# Designing a minibinder against a Rhodococcus TetR-family regulator

A tryptophan, with its broad indole ring, was the most distinctive residue of this helical site on a TetR-family transcriptional regulator from Rhodococcus. The starting point was a 68-residue minibinder. All complexes were modeled, and every binding outcome is a prediction drawn from those models, not a measurement.

Target sequence: MEAAADLIARHGYLGVSLSDIGAAAGIVGSGIYRHFNSKGAILVELFDRVIDHLVLSAEKSVAASPDPRITLDILITGHVDFVFQRRALCKVYVREAANLPETDQMRLRWKQRHYVALWEDALCTVRPEVSPQVARILVRSAVSSIHSALNFTSTLETDAVAGVLRGAACRVLDLEPPTAPSP

Starting binder: MSEDDDREILELILAQRFADAGDFTVAQGASVDEKIASLDRVEAELARRGIDDFDELVDDLRRYVRAQ

The two are predicted to dock like this:
């Protein structure tokens, strides 16, 4: 599945066939068609797995700590790491999600809203003066700032870029910069 | 669609687990019309509680159920 995301990121959704994806994943002949009836079905499966992982990881961080500042630090760090670890897939999502079937788009958006709601709940607990409507905007802005990494390259080391992005997201949320866990 | 089904859908929506609410609703053995009626009752209950943040989402759930 990672190889499929890389192909689509490099050539665009319309430039990659279902056969090309199957070949990259090591599935020959008609084997890929037994599992998926289109490129869209493969993309939905990829996006669904990724958002489920983000949601599960976020839910674990909420359950693991009573301190919402620690929860937000884990959420920010985890989303920065996700963007760098899944760069190709993130680029494909931004570019191609609107081409997916409407019901699949709805489900993916619903899971993303659930994921973001975990950030919003933690933010409102840390900053009780922030309304839910304002929290939604601030969290969207912070996540967008992290996604800026999809649109540039840098001569800085990846860890340094990640540090800058974590700091920027914290500032968008008006949080004290977290104490970084040991590298 | 039972009162327990309506309650489960409502609880999932309140927890912002909208995909799970959709999956639960679709999975019931009721007709599409009964599923829509259940979503209508859930929306009415949200309104009675003064919770109107989810109007668009409940409309999305109706469309999702009809498309299945």
């Amino acid at each position: 599945m990672e190889a499929a995301a890389d192909l689509i990121a490099r050539h665009g959704y319309l430039g990659v066939s279902l056969s090309d994806i199957g070949a990259a994943a090591g599935i020959v002949g008609s084997g890929i068609y037994r599992h998926f009836n289109s490129k869209g079905a493969i993309l939905v499966e990829l996006f669904d797995r990724v958002i489920d992982h983000l949601v599960l990881s976020a839910e674990k961080s909420v359950a693991a700590s009573p301190d919402p500042r620690i929860t937000l630090d884990i959420l920010i760090t985890g989303h920065v790491d996700f963007v760098f670890q899944r760069r190709a897939l993130c680029k494909v999502y931004v570019r191609e999600a609107a081409n997916l079937p409407e019901t699949d788009q709805m489900r993916l958006r619903w899971k993303q809203r659930h994921y973001v709601a975990l950030w919003e709940d933690a933010l409102c607990t840390v900053r009780p003066e922030v309304s839910p409507q304002v929290a939604r905007i601030l969290v969207r802005s912070a996540v967008s700032s992290i996604h800026s990494a999809l649109n540039f390259t840098s001569t800085l080391e990846t860890d340094a870029v990640a540090g800058v992005l974590r700091g920027a997201a914290c500032r968008v949320l008006d949080l004290e910069p977290p104490t970084a866990p040991s590298p | 669609m039972s009162e327990d089904d309506d309650r489960e859908i409502l609880e999932l929506i309140l927890a912002q687990r909208f995909a799970d609410a959709g999956d639960f609703t679709v999975a019931q053995g009721a007709s599409v019309d009964e599923k829509i009626a259940s979503l209508d009752r859930v929306e009415a209950e949200l309104a009675r509680r003064g919770i109107d943040d989810f109007d668009e989402l409940v409309d999305d759930l109706r469309r999702y159920v009809r498309a299945q």

The tryptophan was Trp110, flanked by Arg107, Arg109, Lys111 and Arg113. Residues numbered above 100 belong to the target, and all mutations were in the binder. Each mutant was built on and compared with the current lead, initially the starting design.

## The edges of Trp110

A19L enlarged a helix 2 alanine that rested against Trp110 and Lys111. The mutation was predicted to be severely damaging, and the mutant had no reliable binding pose. The space there probably could not take a leucine without pushing the two proteins apart.

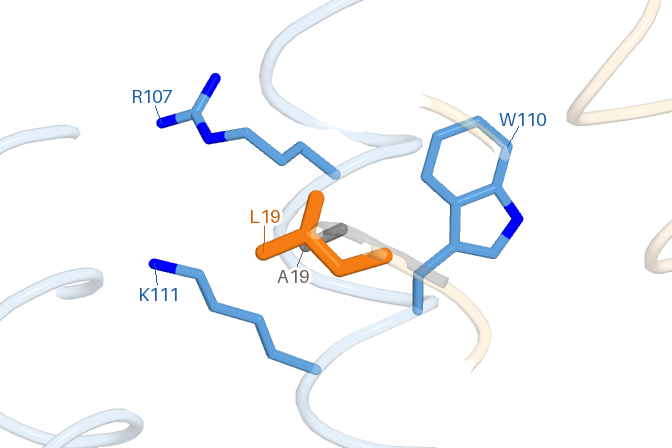
A19L beside target Arg107, Trp110 and Lys111, with the old side chain gray, the new one orange and target residues blue. These views use one predicted model apiece and draw its polar contacts as dashes; only those that persist from model to model count as bonds in the text.

D60E lengthened an acidic side chain on helix 4 that lay against Trp110. This was expected to enhance affinity, and the mutant became the current lead. Glu60 kept the packing while adding a salt bridge to Arg109 and a hydrogen bond to Trp110. Its extra methylene likely let the carboxylate reach both partners more comfortably.

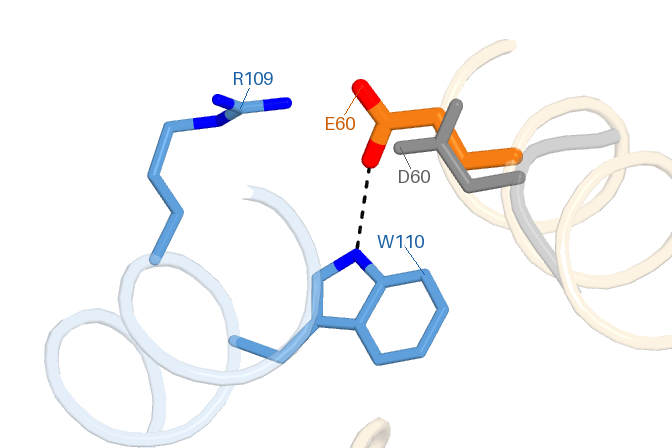
D60E with target Arg109 and Trp110.

## The C-terminus and the approach to helix 2

Q68N shortened the binder's last residue, which only grazed Thr103. It was expected to hurt badly, and no dependable complex emerged. So slight a contact did not explain so large an effect.

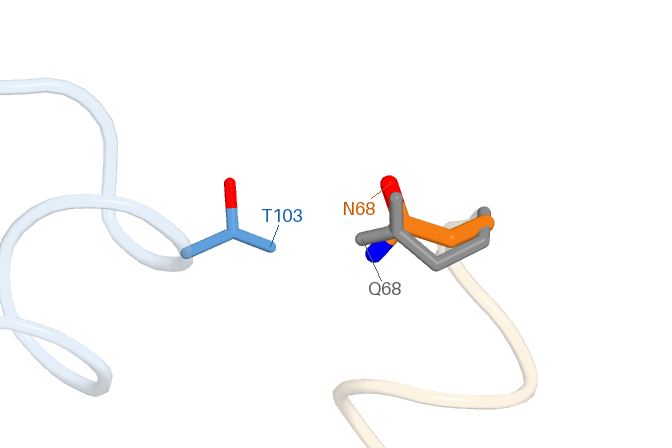
Q68N, overlaid on the earlier design's pose, near target Thr103.

The next mutant combined F18K, replacing a helix 2 ring that packed against Trp110, with Q68D at the terminal position near Thr103. The pair was predicted to be very harmful, leaving the binder's placement uncertain. Lysine would trade a nonpolar surface for a positive charge on an already basic site, although the terminal mutation could also have been responsible.

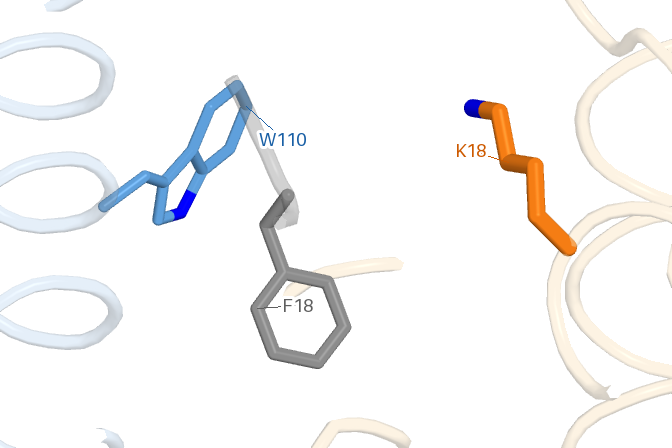
F18K, overlaid on the earlier design's pose, with target Trp110.

R17Q altered a loop arginine lying against His114, while A19P replaced the alanine next to Trp110 and Lys111. Together they were expected to reduce affinity sharply, and the model settled on no convincing pose. Proline lacks a backbone NH and may have distorted helix 2, but its effect could not be separated from the loss of the arginine.

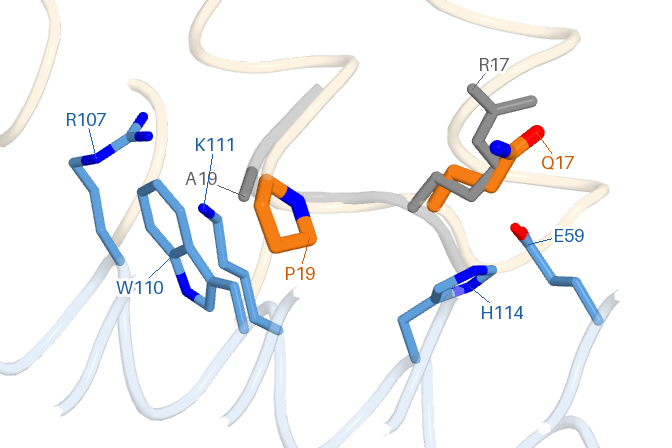
A19P and R17Q, overlaid on the earlier design's pose, with target Trp110, Lys111 and His114.

Q16N shortened a loop glutamine that brushed His114 and Ala117, and L61R replaced a helix 4 leucine in contact with Trp110. The prediction was strongly damaging, with no trustworthy docking. Arginine was the likelier culprit, since it put a long, charged side chain into a hydrophobic contact close to the target's own arginines.

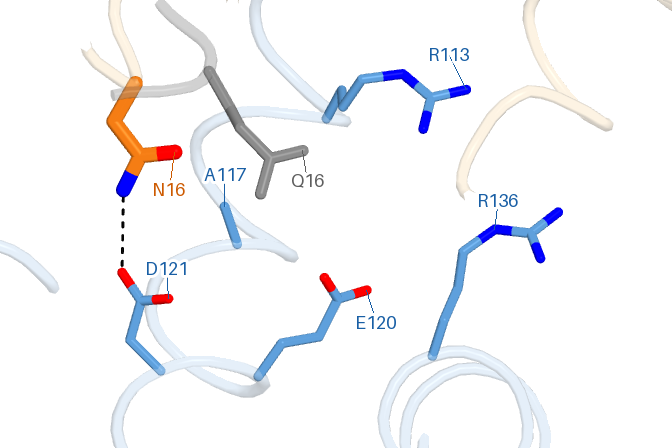
Q16N with target Arg113, Ala117 and neighboring residues.

A15S added a hydroxyl to a helix 1 alanine at the fringe of His114, and Q68F put an aromatic ring at the terminus beside Thr103. This mutant was predicted to be highly harmful and could not be placed with confidence. Neither original residue made much contact, so the cause remained unclear.

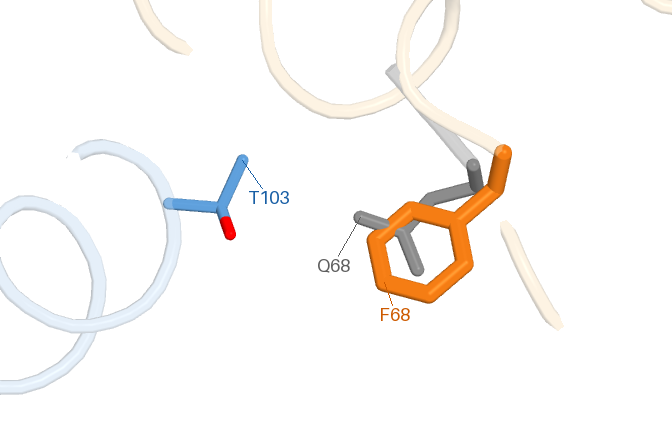
Q68F, overlaid on the earlier design's pose, near target Thr103.

## Helix 4 and the charged contacts

E60K reversed the charge of the glutamate that paired with Arg109 and hydrogen-bonded to Trp110. A steep reduction in affinity was expected, and no credible pose remained. Lysine would probably repel Arg109, and its ammonium group could not accept a hydrogen bond from the indole.

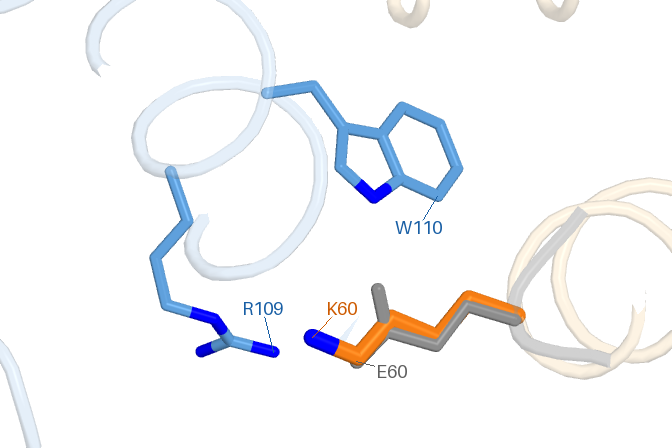
E60K, overlaid on the earlier design's pose, with target Arg109 and Trp110.

L61I moved the branch point of the leucine against Trp110, and came with A67S, at a helix 4 position that just reached Thr103. Although chemically modest, the pair was predicted to be severely damaging and gave no reliable complex. Isoleucine may have fitted the indole poorly, and both new residues favor helices less than those they replaced.

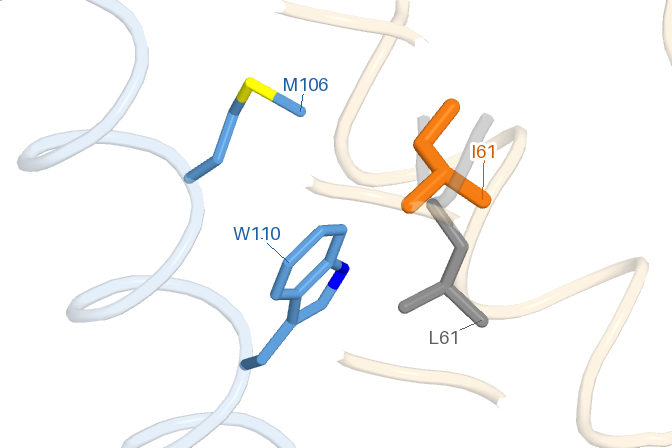
L61I with target Met106 and Trp110.

R17Q, at the His114 contact, was next paired with D23S, which replaced the helix 2 aspartate salt-bridged to Arg107. These mutations were expected to hurt greatly, and the binding mode became uncertain. Serine could not supply the lost negative charge, though the loop mutation may have contributed too.

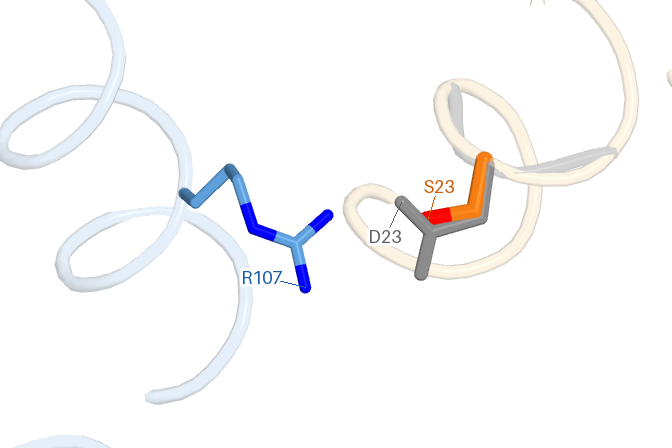
D23S, overlaid on the earlier design's pose, with target Arg107.

L57A trimmed a helix 4 leucine that touched Trp110, while E60Q neutralized the glutamate bound to Arg109 and Trp110. The combination was predicted to be very harmful, again without a dependable pose. It removed both hydrophobic surface and a charge pair, and either loss might have been enough.

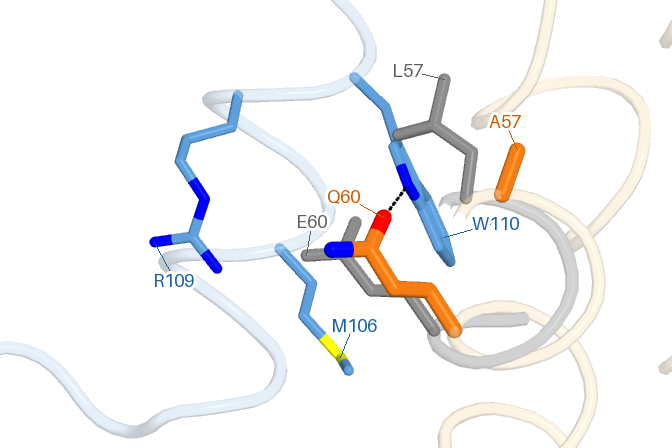
E60Q and L57A with target Met106, Arg109 and Trp110.

## The Arg113 side of the site

E56D shortened a helix 4 residue with no consistent target contact, and L57Y replaced the adjacent leucine on Trp110. This mutant was predicted to be advantageous and took over as the current lead, with Glu60 retained. Tyr57 packed against Arg113 as well as Trp110, whereas Asp56 still made no lasting contact. The wider ring, a good surface for an arginine to lie against, was the plausible source of the gain, but it was never tested alone.

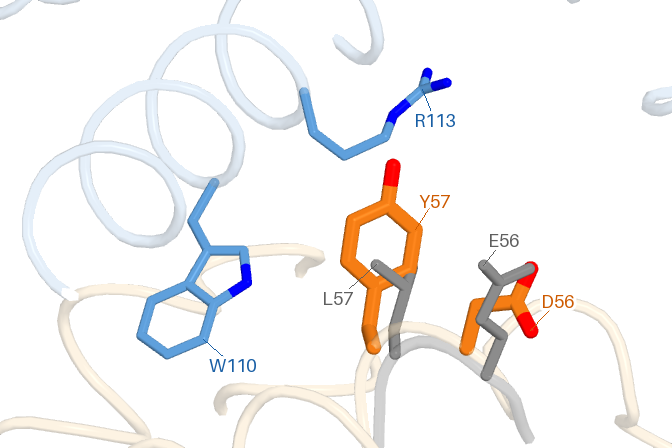
L57Y and E56D with target Trp110 and Arg113.

Q16N returned, this time with F18I. In the current lead, Gln16 hydrogen-bonded to Arg113 and touched Ala117, while Phe18 lay against Trp110 and Arg113. The pair was expected to help, and both mutations were carried forward. Asn16 preserved the glutamine's contacts, and Ile18 kept Trp110 but gave up Arg113. The contacts alone did not explain the gain, though a smaller residue at 18 may have left more room for Tyr57. The result also supported the suspicion that L61R had been the trouble in the earlier Q16N mutant.

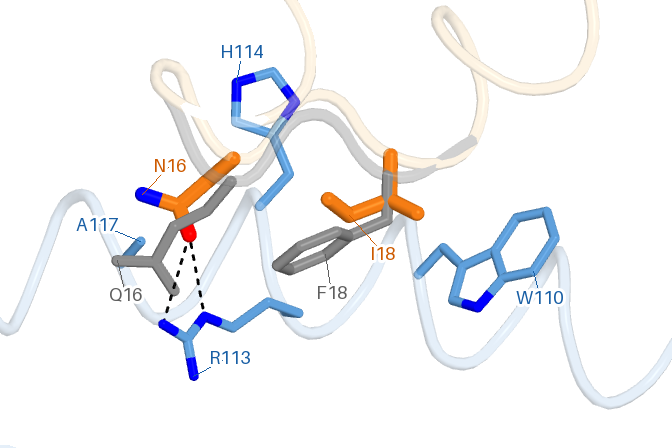
Q16N and F18I with target Trp110, Arg113, His114 and Ala117.

N16D put a charge on the residue contacting Arg113 and Ala117, and Y57L restored leucine in place of the ring spanning Trp110 and Arg113. Affinity was expected to fall steeply, and the model offered no convincing pose. With Phe18 already gone, removing Tyr57 may have left too little packing around Arg113. Any benefit from placing an acid near that arginine did not compensate.

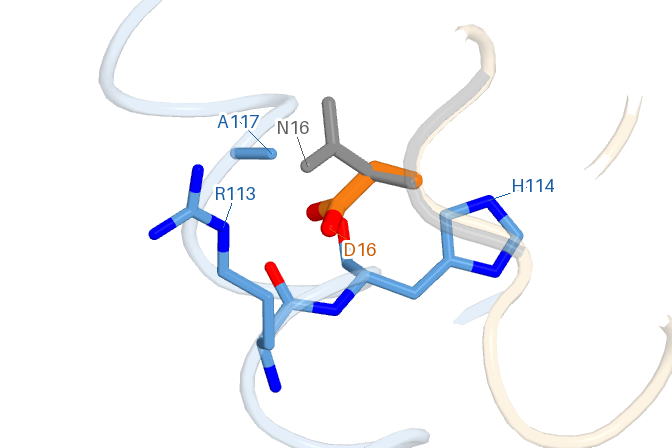
N16D, overlaid on the earlier design's pose, with target Arg113, His114 and Ala117.

Y57F removed the hydroxyl from the ring against Trp110 and Arg113. Alongside it, E60D shortened the glutamate that now touched Met106 as well as engaging Arg109 and Trp110. The mutant was predicted to be strongly damaging. Yet Phe57 and Asp60 kept all the same interactions, including the salt bridge and hydrogen bond, so lost contacts were not the explanation. Aspartate may have reached its partners with poorer geometry, consistent with the earlier D60E result, but a role for the hydroxyl could not be excluded.

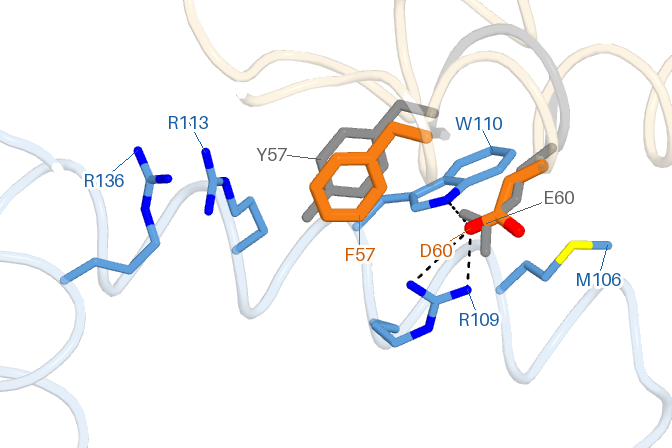
E60D and Y57F with target Met106, Arg109, Trp110 and Arg113.

## The hydrophobic contacts around the indole

I18V and L61F shrank one residue packed against Trp110 and enlarged another. The exchange was predicted to be harmful, though less drastically than the preceding mutant. Both new side chains still met Trp110, and Val18 also touched Arg113. Redistributing the bulk perhaps kept the patch nonpolar while making the fit less exact.

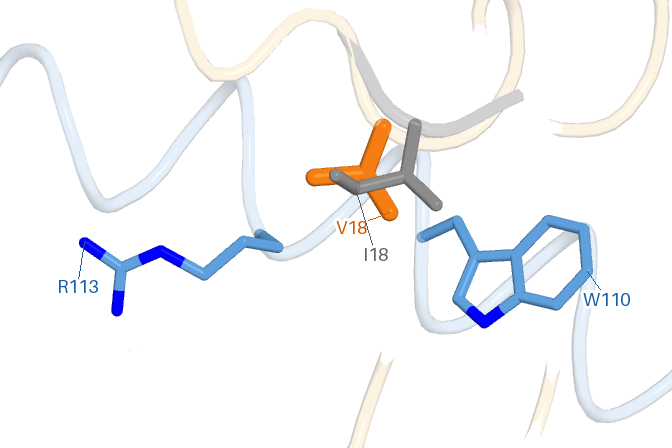
I18V with target Trp110 and Arg113.

Y57M replaced the ring against Trp110 and Arg113 with a flexible chain, and L61I reshaped the neighboring Trp110 contact. This was expected to hurt considerably. Met57 held on to Arg113 but lost Trp110, Ile61 stayed on the indole, and the binder's Phe54 came into contact with Arg113. Methionine apparently could not span both target residues as tyrosine had, although isoleucine may have shared the blame.

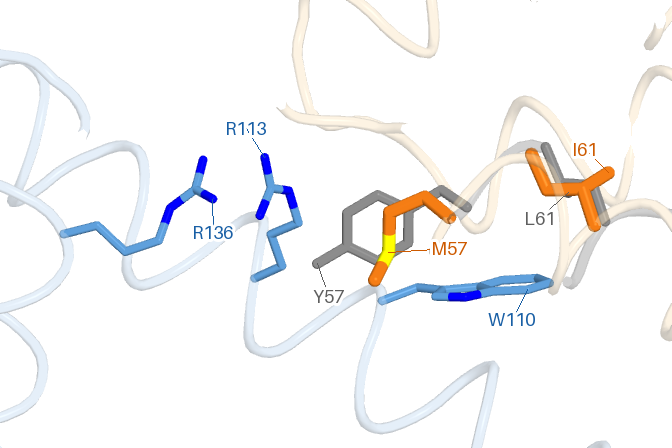
Y57M and L61I with target Trp110 and Arg113.

I18A and L61I changed the two aliphatic residues that met Trp110 from helices 2 and 4. A large reduction in affinity was expected, and no reliable pose was found. Alanine probably left a gap beside the indole. Every mutant containing L61I was predicted to fare much worse than its parent, but each carried a second mutation.

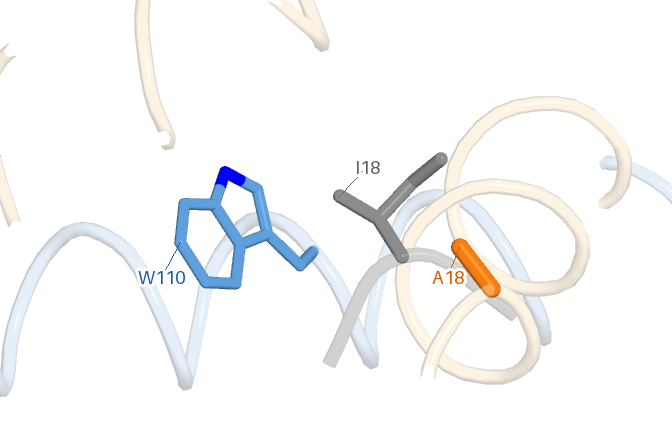
I18A, overlaid on the earlier design's pose, with target Trp110.

## The complete interface

The best design carried Q16N, F18I, E56D, L57Y and D60E. It was predicted to bind far better than the starting design, and its interface was modeled with confidence.

Final binder: MSEDDDREILELILANRIADAGDFTVAQGASVDEKIASLDRVEAELARRGIDDFDDYVDELRRYVRAQ

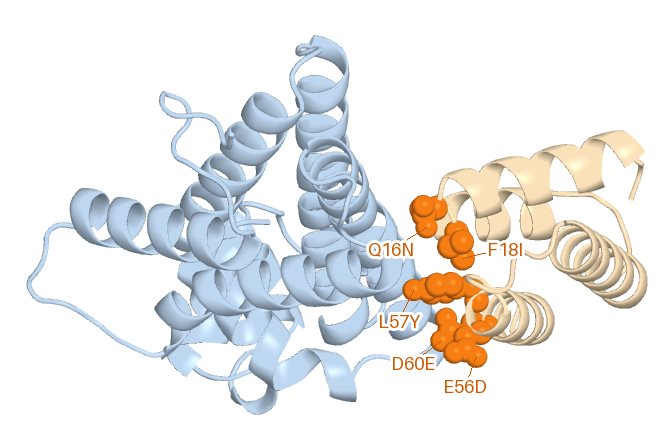
The final complex, with the target pale blue, the binder pale orange and side chains that differ from the start shown as orange spheres.

The predictions favored a closely fitted, largely nonpolar surround for Trp110, supplied by two helices. That meant a small Ala19, a medium-sized Ile18, Leu61, and an aromatic Tyr57 that also reached Arg113. Tyr64, which was never varied, packed against Thr103, Arg107 and Trp110 and hydrogen-bonded to Arg107.

Around this core, the models favored acids facing the target's arginines. Glu60 had the clearest support, pairing with Arg109 and hydrogen-bonding to Trp110, while Asp23 paired with Arg107. At the margins, the neutral amide of Asn16 hydrogen-bonded to Arg113, Arg17 lay against His114, and the untested Arg63 paired with Glu102 and touched Met106.

Single mutations argued against leucine at 19, a positive charge at 60 and, for reasons the contacts did not reveal, asparagine at 68. With less certainty, the paired mutations argued against positive charges at 18 or 61, proline at 19, losing the acid at 23, trimming 18 or 57 to alanine, and replacing Leu61 or Tyr57 even with similar residues.